Researcher: The target is the tail terminator, with this sequence: MNEITPEPGIDQSAFDRAANAVRRLCGWHIFPFIEETITLDSPGDSLLLLPTKNLVEIINITIDGTTYPLSDFRSSPDGLLVKRHGRFPRGIAMVTVTMKHGYEKPTEILGVINDMARRASESNLTQLNVGGISVGTTNSATPQSSEWRIVDELRLGPLP

The starting minibinder is: SSAIRTFVAFILFQLDDDQFVRFAPRLAVPLQAGTPRGNREIGEILLDAIREGGLEPDPEAVAGAEELIRNPETSDAYLAQHRDYFGQ

Computed backbone of the complex, before any changes:
């Protein structure tokens, strides 16, 4: 049991919904630190962008069902995965990566999430569109302007 | 582009561990952007890495990075012409 708990007075369910909203806005897991396995499409380049901004360790790489030695690759904390020779084969769901990534306890974004959750729990809130796509406009369930600065620092950029 | 990403991979595998840790993180955003401004930035980052790395930098590597800086709108065509060299 390694879940991060909210600040006192904030319901865990409201915290989890706010956390998931931030993850959707940022495009990746963010926290906590975990090992997870993901499957990626390949555009047929020598470089893939993993959905993380804090990669700690790659455990396993499988391409089209075949596991390759990790020495065939290099990776960066910002999620670059580089193939030593040739290109990743082009294809849907072509590359499977098992990686340890995320932040242990990212104080700034956790502050934003707690504040979002507190606002969502208060009686003056209308419908919270948890997991919602609404950006930048409306109720206390979305990041406020000062909070967007912090969210944007963790956001994955658009792929090319 | 595929040619730019192949070139980036070629340079990144030349770097020692200390250099890789310092230079690779700077490349994620401009690679994701895929714009001419991003391509120029990639070229600047890679050229810094190449120059730091050796007494006699690979002339093909220098030329590729300089092409990204000089001609960011069309550098992928140049790099594609050299794909066999950079893809090894």
């Amino acid at each position: 049991m390694n879940e991060i708990t909210p600040e006192p007075g904030i319901d865990q369910s409201a915290f989890d919904r706010a956390a998931n909203a931030v993850r959707r806005l940022c495009g990746w897991h963010i926290f906590p630190f975990i090992e997870e396995t993901i499957t990626l499409d390949s555009p047929g380049d020598s470089l893939l962008l993993l959905p993380t901004k804090n990669l700690v360790e790659i455990i396993n790489i499988t391409i089209d069902g075949t596991t390759y030695p990790l020495s065939d690759f290099r990776s960066s904390p910002d999620g670059l995965l580089v193939k030593r020779h040739g290109r990743f084969p082009r294809g849907i769901a072509m590359v499977t990566v098992t990686m340890k990534h995320g932040y242990e306890k990212p104080t700034e974004i956790l502050g934003v999430i707690n504040d979002m959750a507190r606002r969502a729990s208060e009686s003056n809130l209308t419908q919270l569109n948890v997991g919602g796509i609404s950006v930048g406009t409306t109720n206390s369930a979305t990041p406020q302007s000062s909070e967007w600065r912090i969210v944007d620092e963790l956001r994955l950029g658009p792929l090319p | 582009s595929s040619a730019i990403r192949t070139f980036v991979a070629f340079i990144l595998f030349q770097l020692d561990d200390d250099q890789f840790v310092r230079f690779a993180p700077r490349l994620a955003v401009p690679l994701q952007a895929g714009t001419p401004r991003g391509n120029r930035e990639i070229g600047e980052i890679l050229l810094d890495a190449i120059r730091e790395g050796g007494l006699e930098p690979d002339p093909e590597a220098v030329a590729g990075a300089e092409e990204l800086i000089r001609n960011p709108e069309t550098s992928d065509a140049y790099l594609a012409q050299h794909r066999d060299y950079f893809g090894q």

Modeller: None of these binders has been made or tested; structures and binding effects alike are predictions.

Researcher: In the first trial, does p.Ala28Ser raise, lower or preserve predicted binding?

Modeller: It roughly preserves it. Ala28, on binder helix 2, only grazes target Asp78 and Leu80. Serine rests against Asp78 and hydrogen-bonds to its backbone, but other contacts come and go, with no net benefit. The starting design remains the incumbent.

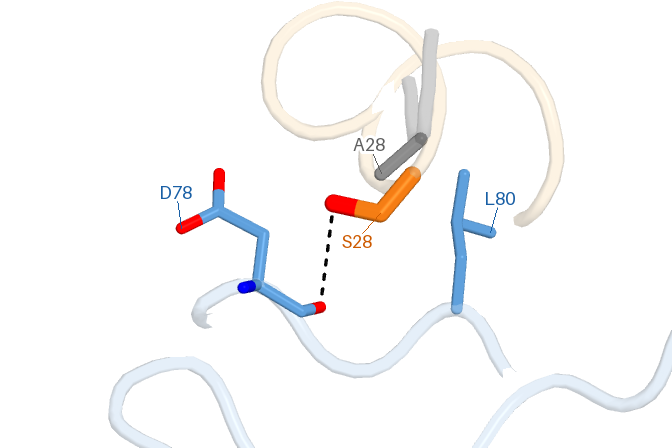
The p.Ala28Ser replacement beside target Asp78 and Leu80, with the old side chain gray, the new one orange and target residues blue. Throughout, dashed lines are the polar contacts of just the one model drawn; the text follows the consensus of the predictions, so the two can differ.

Researcher: Suppose I claim p.Gly38Ser is a better predicted binder than the incumbent. Do you agree?

Modeller: I disagree; it's about equal, and is not kept. Neither residue at this helix 3 position makes a lasting target contact.

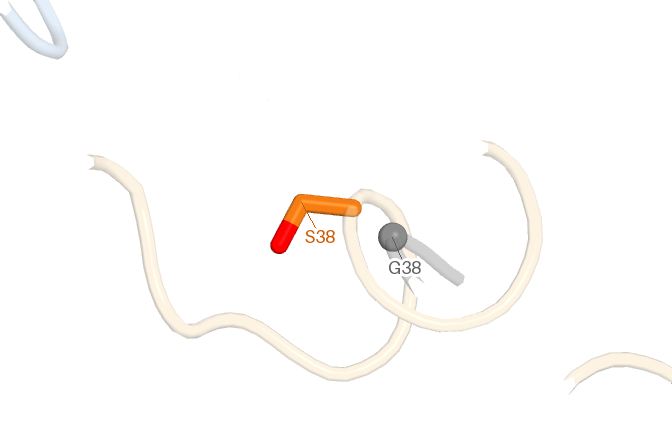
The p.Gly38Ser replacement, with no target residue near enough to draw.

Researcher: Is binding expected to improve with p.Leu15Glu + p.Ala24Lys?

Modeller: No, it's predicted to be far worse. In the incumbent, the backbone of loop residue Leu15 hydrogen-bonds to target Arg74, and Ala24 on helix 2 brushes target Ser76 and Leu80. The variant cannot be placed reliably. Lysine may crowd the interface, or glutamate may unsettle the loop; this trial cannot separate them.

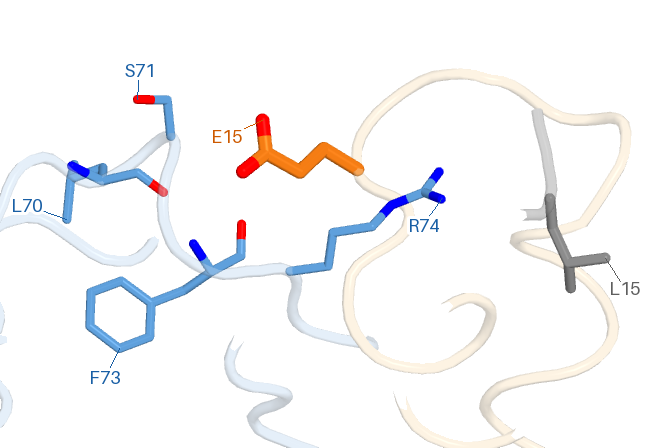
The p.Leu15Glu replacement, overlaid on the earlier pose, near target Leu70, Ser71, Phe73 and Arg74.

Researcher: What does p.Phe20Gln do to predicted binding?

Modeller: It lowers it sharply. Phe20, on helix 2, lies across target strand residues Arg74, Ser75 and Ser76. With glutamine, no dependable pose emerges, probably because a flexible polar side chain cannot replace the ring's broad packing surface.

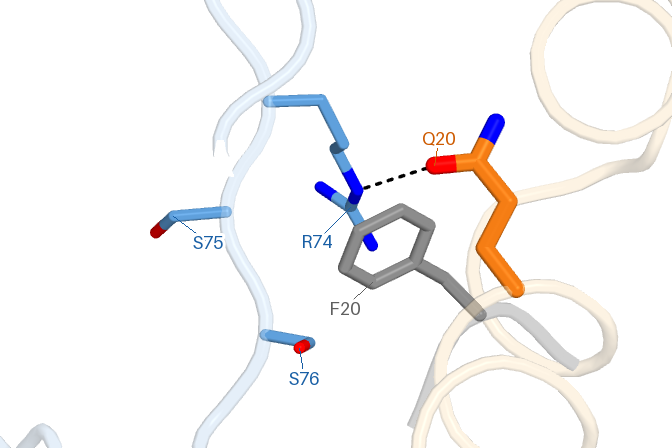
The p.Phe20Gln replacement beside target Arg74, Ser75 and Ser76.

Researcher: Would you agree that p.Ser2His beats the incumbent?

Modeller: No, its modelled binding is worse. Ser2, in the binder's opening loop, hydrogen-bonds to target Asp45. Histidine keeps that bond and leans on Asp45 and Arg87, while binder Ala9 loses contact with target Ser46. The extra bulk may nudge helix 1.

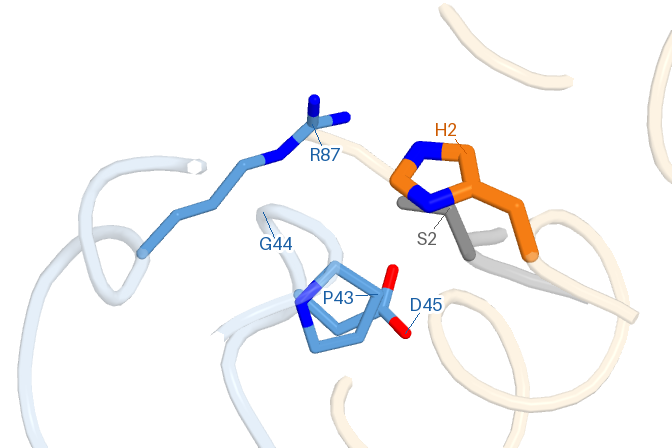
The p.Ser2His replacement near target Pro43, Gly44, Asp45 and Arg87.

Researcher: Is the binder predicted to do better with p.Arg5Leu + p.Ala33Gly?

Modeller: No, worse, and its placement becomes uncertain. Arg5, on helix 1, lies against target Asp45 and forms a salt bridge that leucine cannot make. Ala33 just reaches target Pro158, and glycine there may loosen helix 2. Either replacement could be responsible.

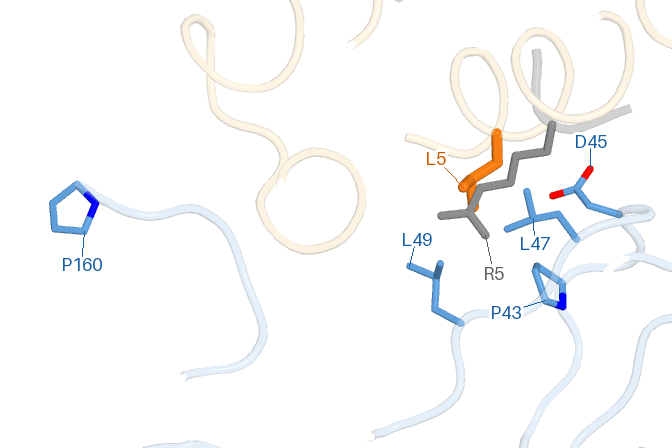
The p.Arg5Leu replacement near target Asp45, Leu47 and Leu49.

Researcher: Does p.Gly34Tyr raise, lower or preserve computed binding?

Modeller: It about preserves it, so the incumbent stays. This loop glycine has no steady target contact, and tyrosine only skims target Pro158. Binder Ser2 and Arg5 lose their hydrogen bond and salt bridge to target Asp45, which suggests those links are dispensable.

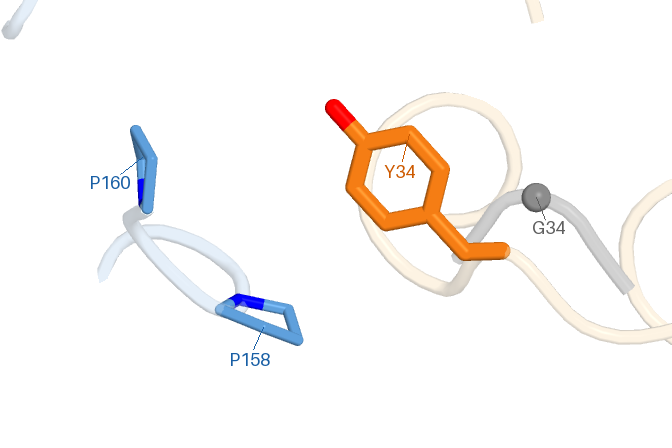
The p.Gly34Tyr replacement near target Pro158 and Pro160.

Researcher: My claim is that p.Phe13Trp improves predicted binding. Agree or disagree?

Modeller: I agree, and it becomes the incumbent. Phe13, on helix 1, sits against target Phe73, Arg74, Val82, Lys83 and Arg84. Tryptophan keeps these neighbours and also reaches Asp72. Its larger ring plausibly covers the patch more fully, although binder Gln32 loses contact with target Leu49.

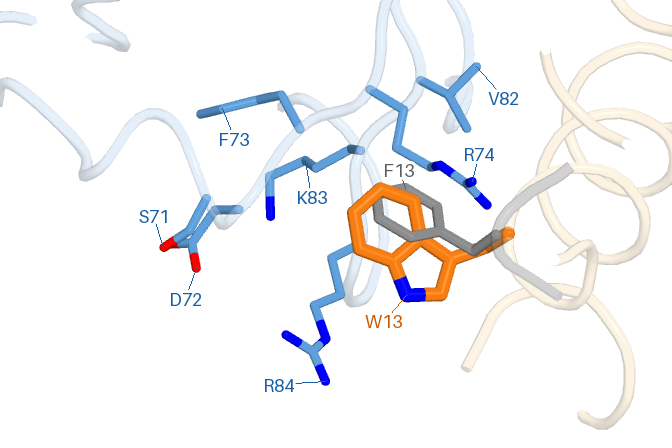
The p.Phe13Trp replacement among target Asp72, Phe73, Arg74, Val82, Lys83 and Arg84.

Researcher: Does p.Phe20Asp give better modelled binding?

Modeller: No, far worse. The ring's packing against target Arg74 through Ser76 disappears, aspartate finds no stable partner, and the binder sits differently. As with glutamine, the likely cost is the loss of a large nonpolar surface.

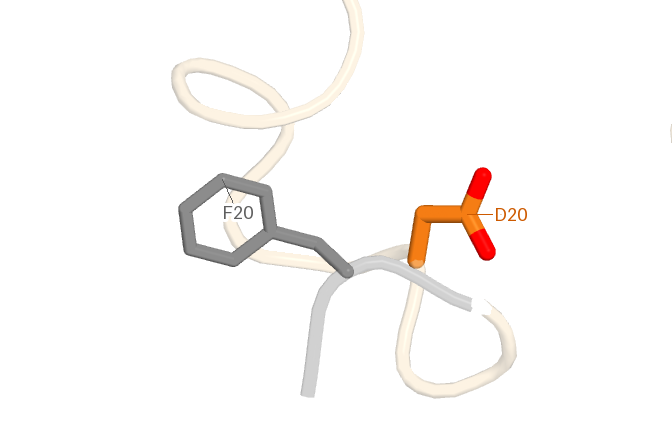
The p.Phe20Asp replacement, with the old binder overlaid on the new pose and no target residue near enough to draw.

Researcher: How does p.Ser2Glu affect predicted binding?

Modeller: It lowers it. The hydrogen bond to target Asp45 gives way to a salt bridge with Arg90, while binder Trp13 loses its packing against target Asp72, Phe73 and Arg74. Together with histidine, this suggests that larger residues here disturb helix 1 contacts.

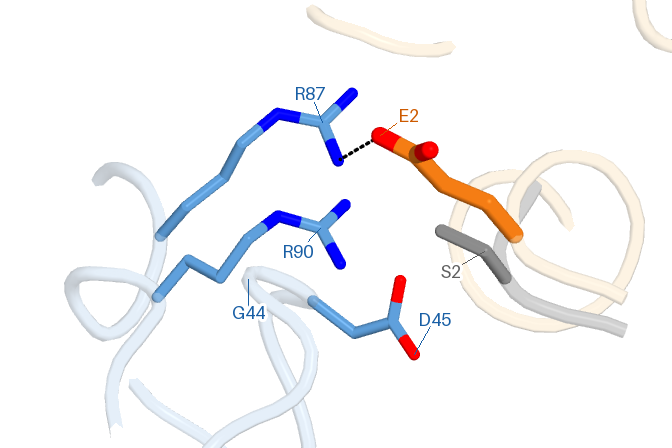
The p.Ser2Glu replacement near target Gly44, Asp45, Arg87 and Arg90.

Researcher: Say p.Ala24Met outperforms the incumbent. Do the predictions agree?

Modeller: They disagree; expected binding is far worse, with no trustworthy pose. Alanine lightly touches target Ser76 and Leu80, and there is probably too little room for methionine, even though it is nonpolar.

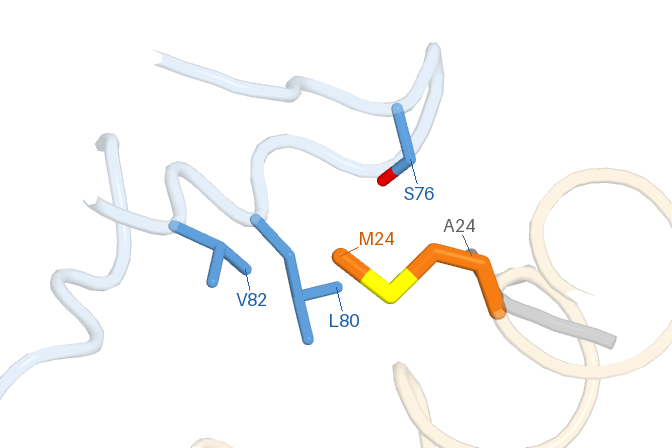
The p.Ala24Met replacement beside target Ser76, Leu80 and Val82.

Researcher: Is computed binding better with p.Ala28Arg?

Modeller: Yes, and it joins Trp13 in the incumbent. Alanine simply rests on target Asp78. Arginine lies along target Leu49 and hydrogen-bonds to the backbones of Leu50, Thr52 and Asp78. Its length and multiple donors seem to suit carbonyls beyond serine's reach. Binder Thr6 also gains packing and a hydrogen bond with target Ser46.

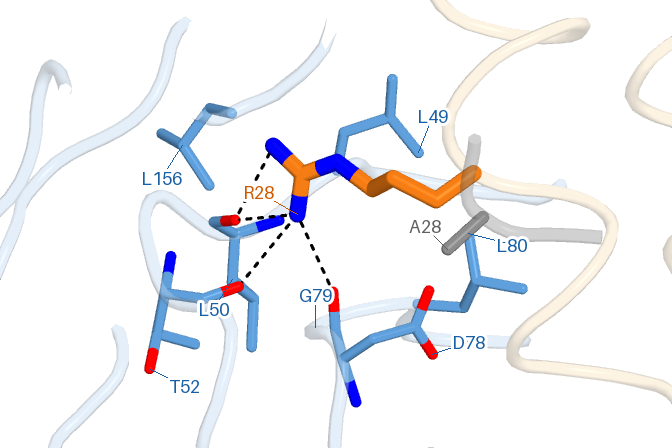
The p.Ala28Arg replacement among target Leu49, Leu50, Thr52 and Asp78.

Researcher: Does p.Arg28Lys raise, lower or preserve predicted binding?

Modeller: It lowers it greatly, so arginine stays. Lysine still touches target Leu49 and bonds to the same backbones, though binder Thr6 loses its hold on target Ser46. The contacts don't explain so large a drop. Arginine's flat guanidinium group may offer better bonding geometry.

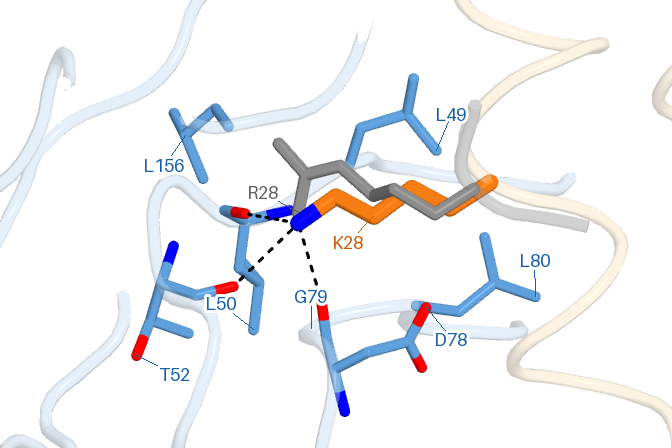
The p.Arg28Lys replacement among target Leu49, Leu50, Thr52 and Asp78.

Researcher: Agree or disagree: p.Ala24Asn is a better predicted binder than the incumbent?

Modeller: I disagree; it's far worse. Alanine now grazes target Ser76, Asp78 and Leu80, while asparagine leaves the binder without a convincing placement. Polar and nonpolar replacements both fare badly, which points to size as the problem.

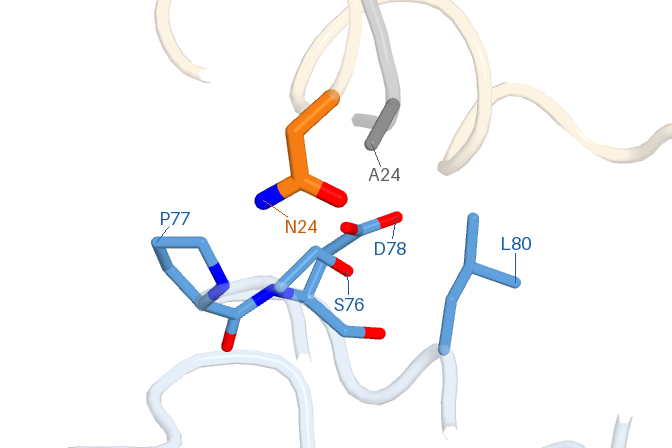
The p.Ala24Asn replacement, overlaid on the earlier pose, near target Ser76, Pro77, Asp78 and Leu80.

Researcher: Is binding expected to improve with p.Trp13Arg + p.Val29Asp?

Modeller: Yes, and both are carried forward. Arg13 gives up tryptophan's packing against target Asp72, Phe73 and Arg74. It instead hydrogen-bonds to target Ser46 and the backbones of Lys83, Arg84 and Gly86, while lying against Arg84 and His85. On helix 2, Val29 has no steady partner, whereas aspartate forms a salt bridge with target Lys53. Either or both could account for the gain.

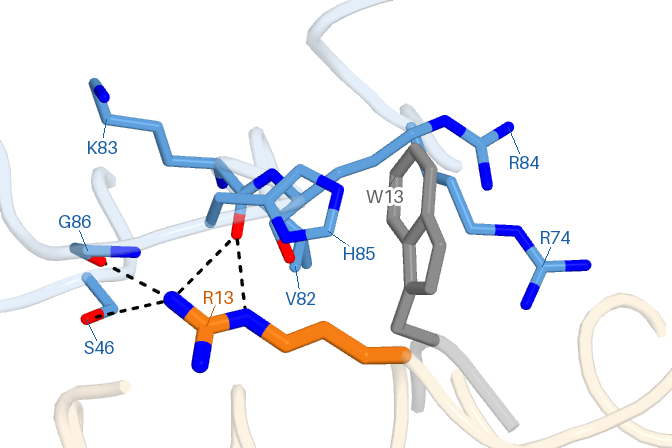
The p.Trp13Arg replacement among target Ser46, Lys83, Arg84, His85 and Gly86.

Researcher: What does p.Pro25Ala do to modelled binding?

Modeller: It raises it, giving a new incumbent. Both residues only brush target Asp78, so that contact offers no explanation. Elsewhere, binder Phe20 gains contact with target Val82, binder Val21 meets target Pro77, and the backbone of binder Arg13 bonds to target Arg74, though binder Leu12 leaves Val82. Removing proline may let helix 2 settle more favorably.

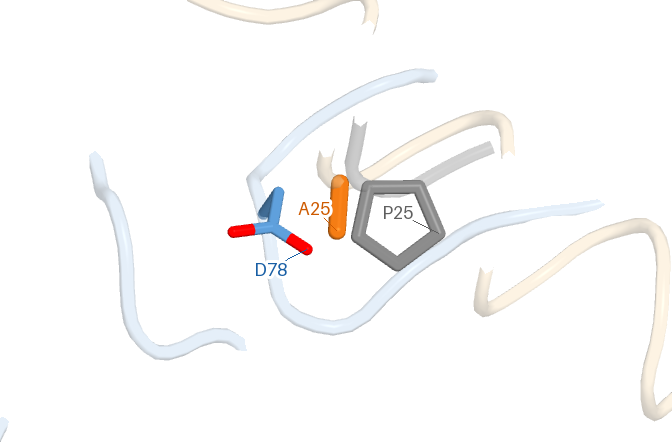
The p.Pro25Ala replacement beside target Asp78.

Researcher: Which design is best overall?

Modeller: The one carrying p.Phe13Arg + p.Pro25Ala + p.Ala28Arg + p.Val29Asp, which is predicted to bind far better than the start, with a confidently modelled interface.

Its sequence is: SSAIRTFVAFILRQLDDDQFVRFAARLRDPLQAGTPRGNREIGEILLDAIREGGLEPDPEAVAGAEELIRNPETSDAYLAQHRDYFGQ

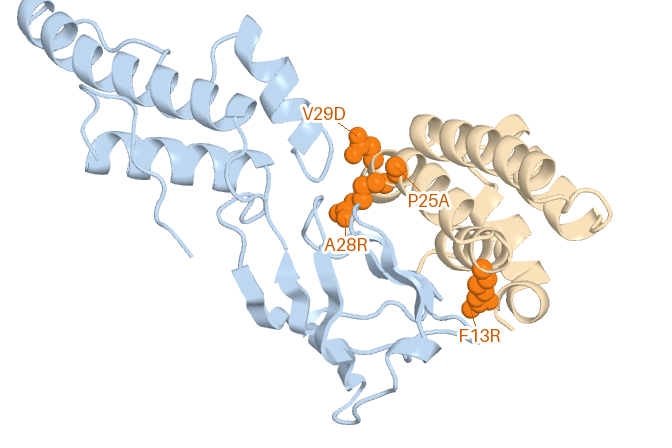
The final complex, with the target pale blue, the binder pale orange and side chains that differ from the start as orange spheres.

Researcher: What does this target want from a binder?

Modeller: The predictions favor hydrogen bonds to the target's backbone, arranged around close nonpolar packing. Binder position 28 favors arginine, and lysine's matching charge is not enough. At 13, tryptophan beats phenylalanine, and arginine does better still when accompanied by Asp29, which faces target Lys53. Position 20 favors phenylalanine against the target's Arg74 to Ser76 strand, with alanines at 24 and 25.

In the final model, binder Val8 and Leu31 also cover target Leu47, and binder Asp17 pairs with target Arg74, though no trial probes these positions.

The predictions argue against polar replacements at 20, extra bulk at 24, proline at 25, and histidine or glutamate at 2. The replacements at 34 and 38, at or beyond the edge of the interface, offer little.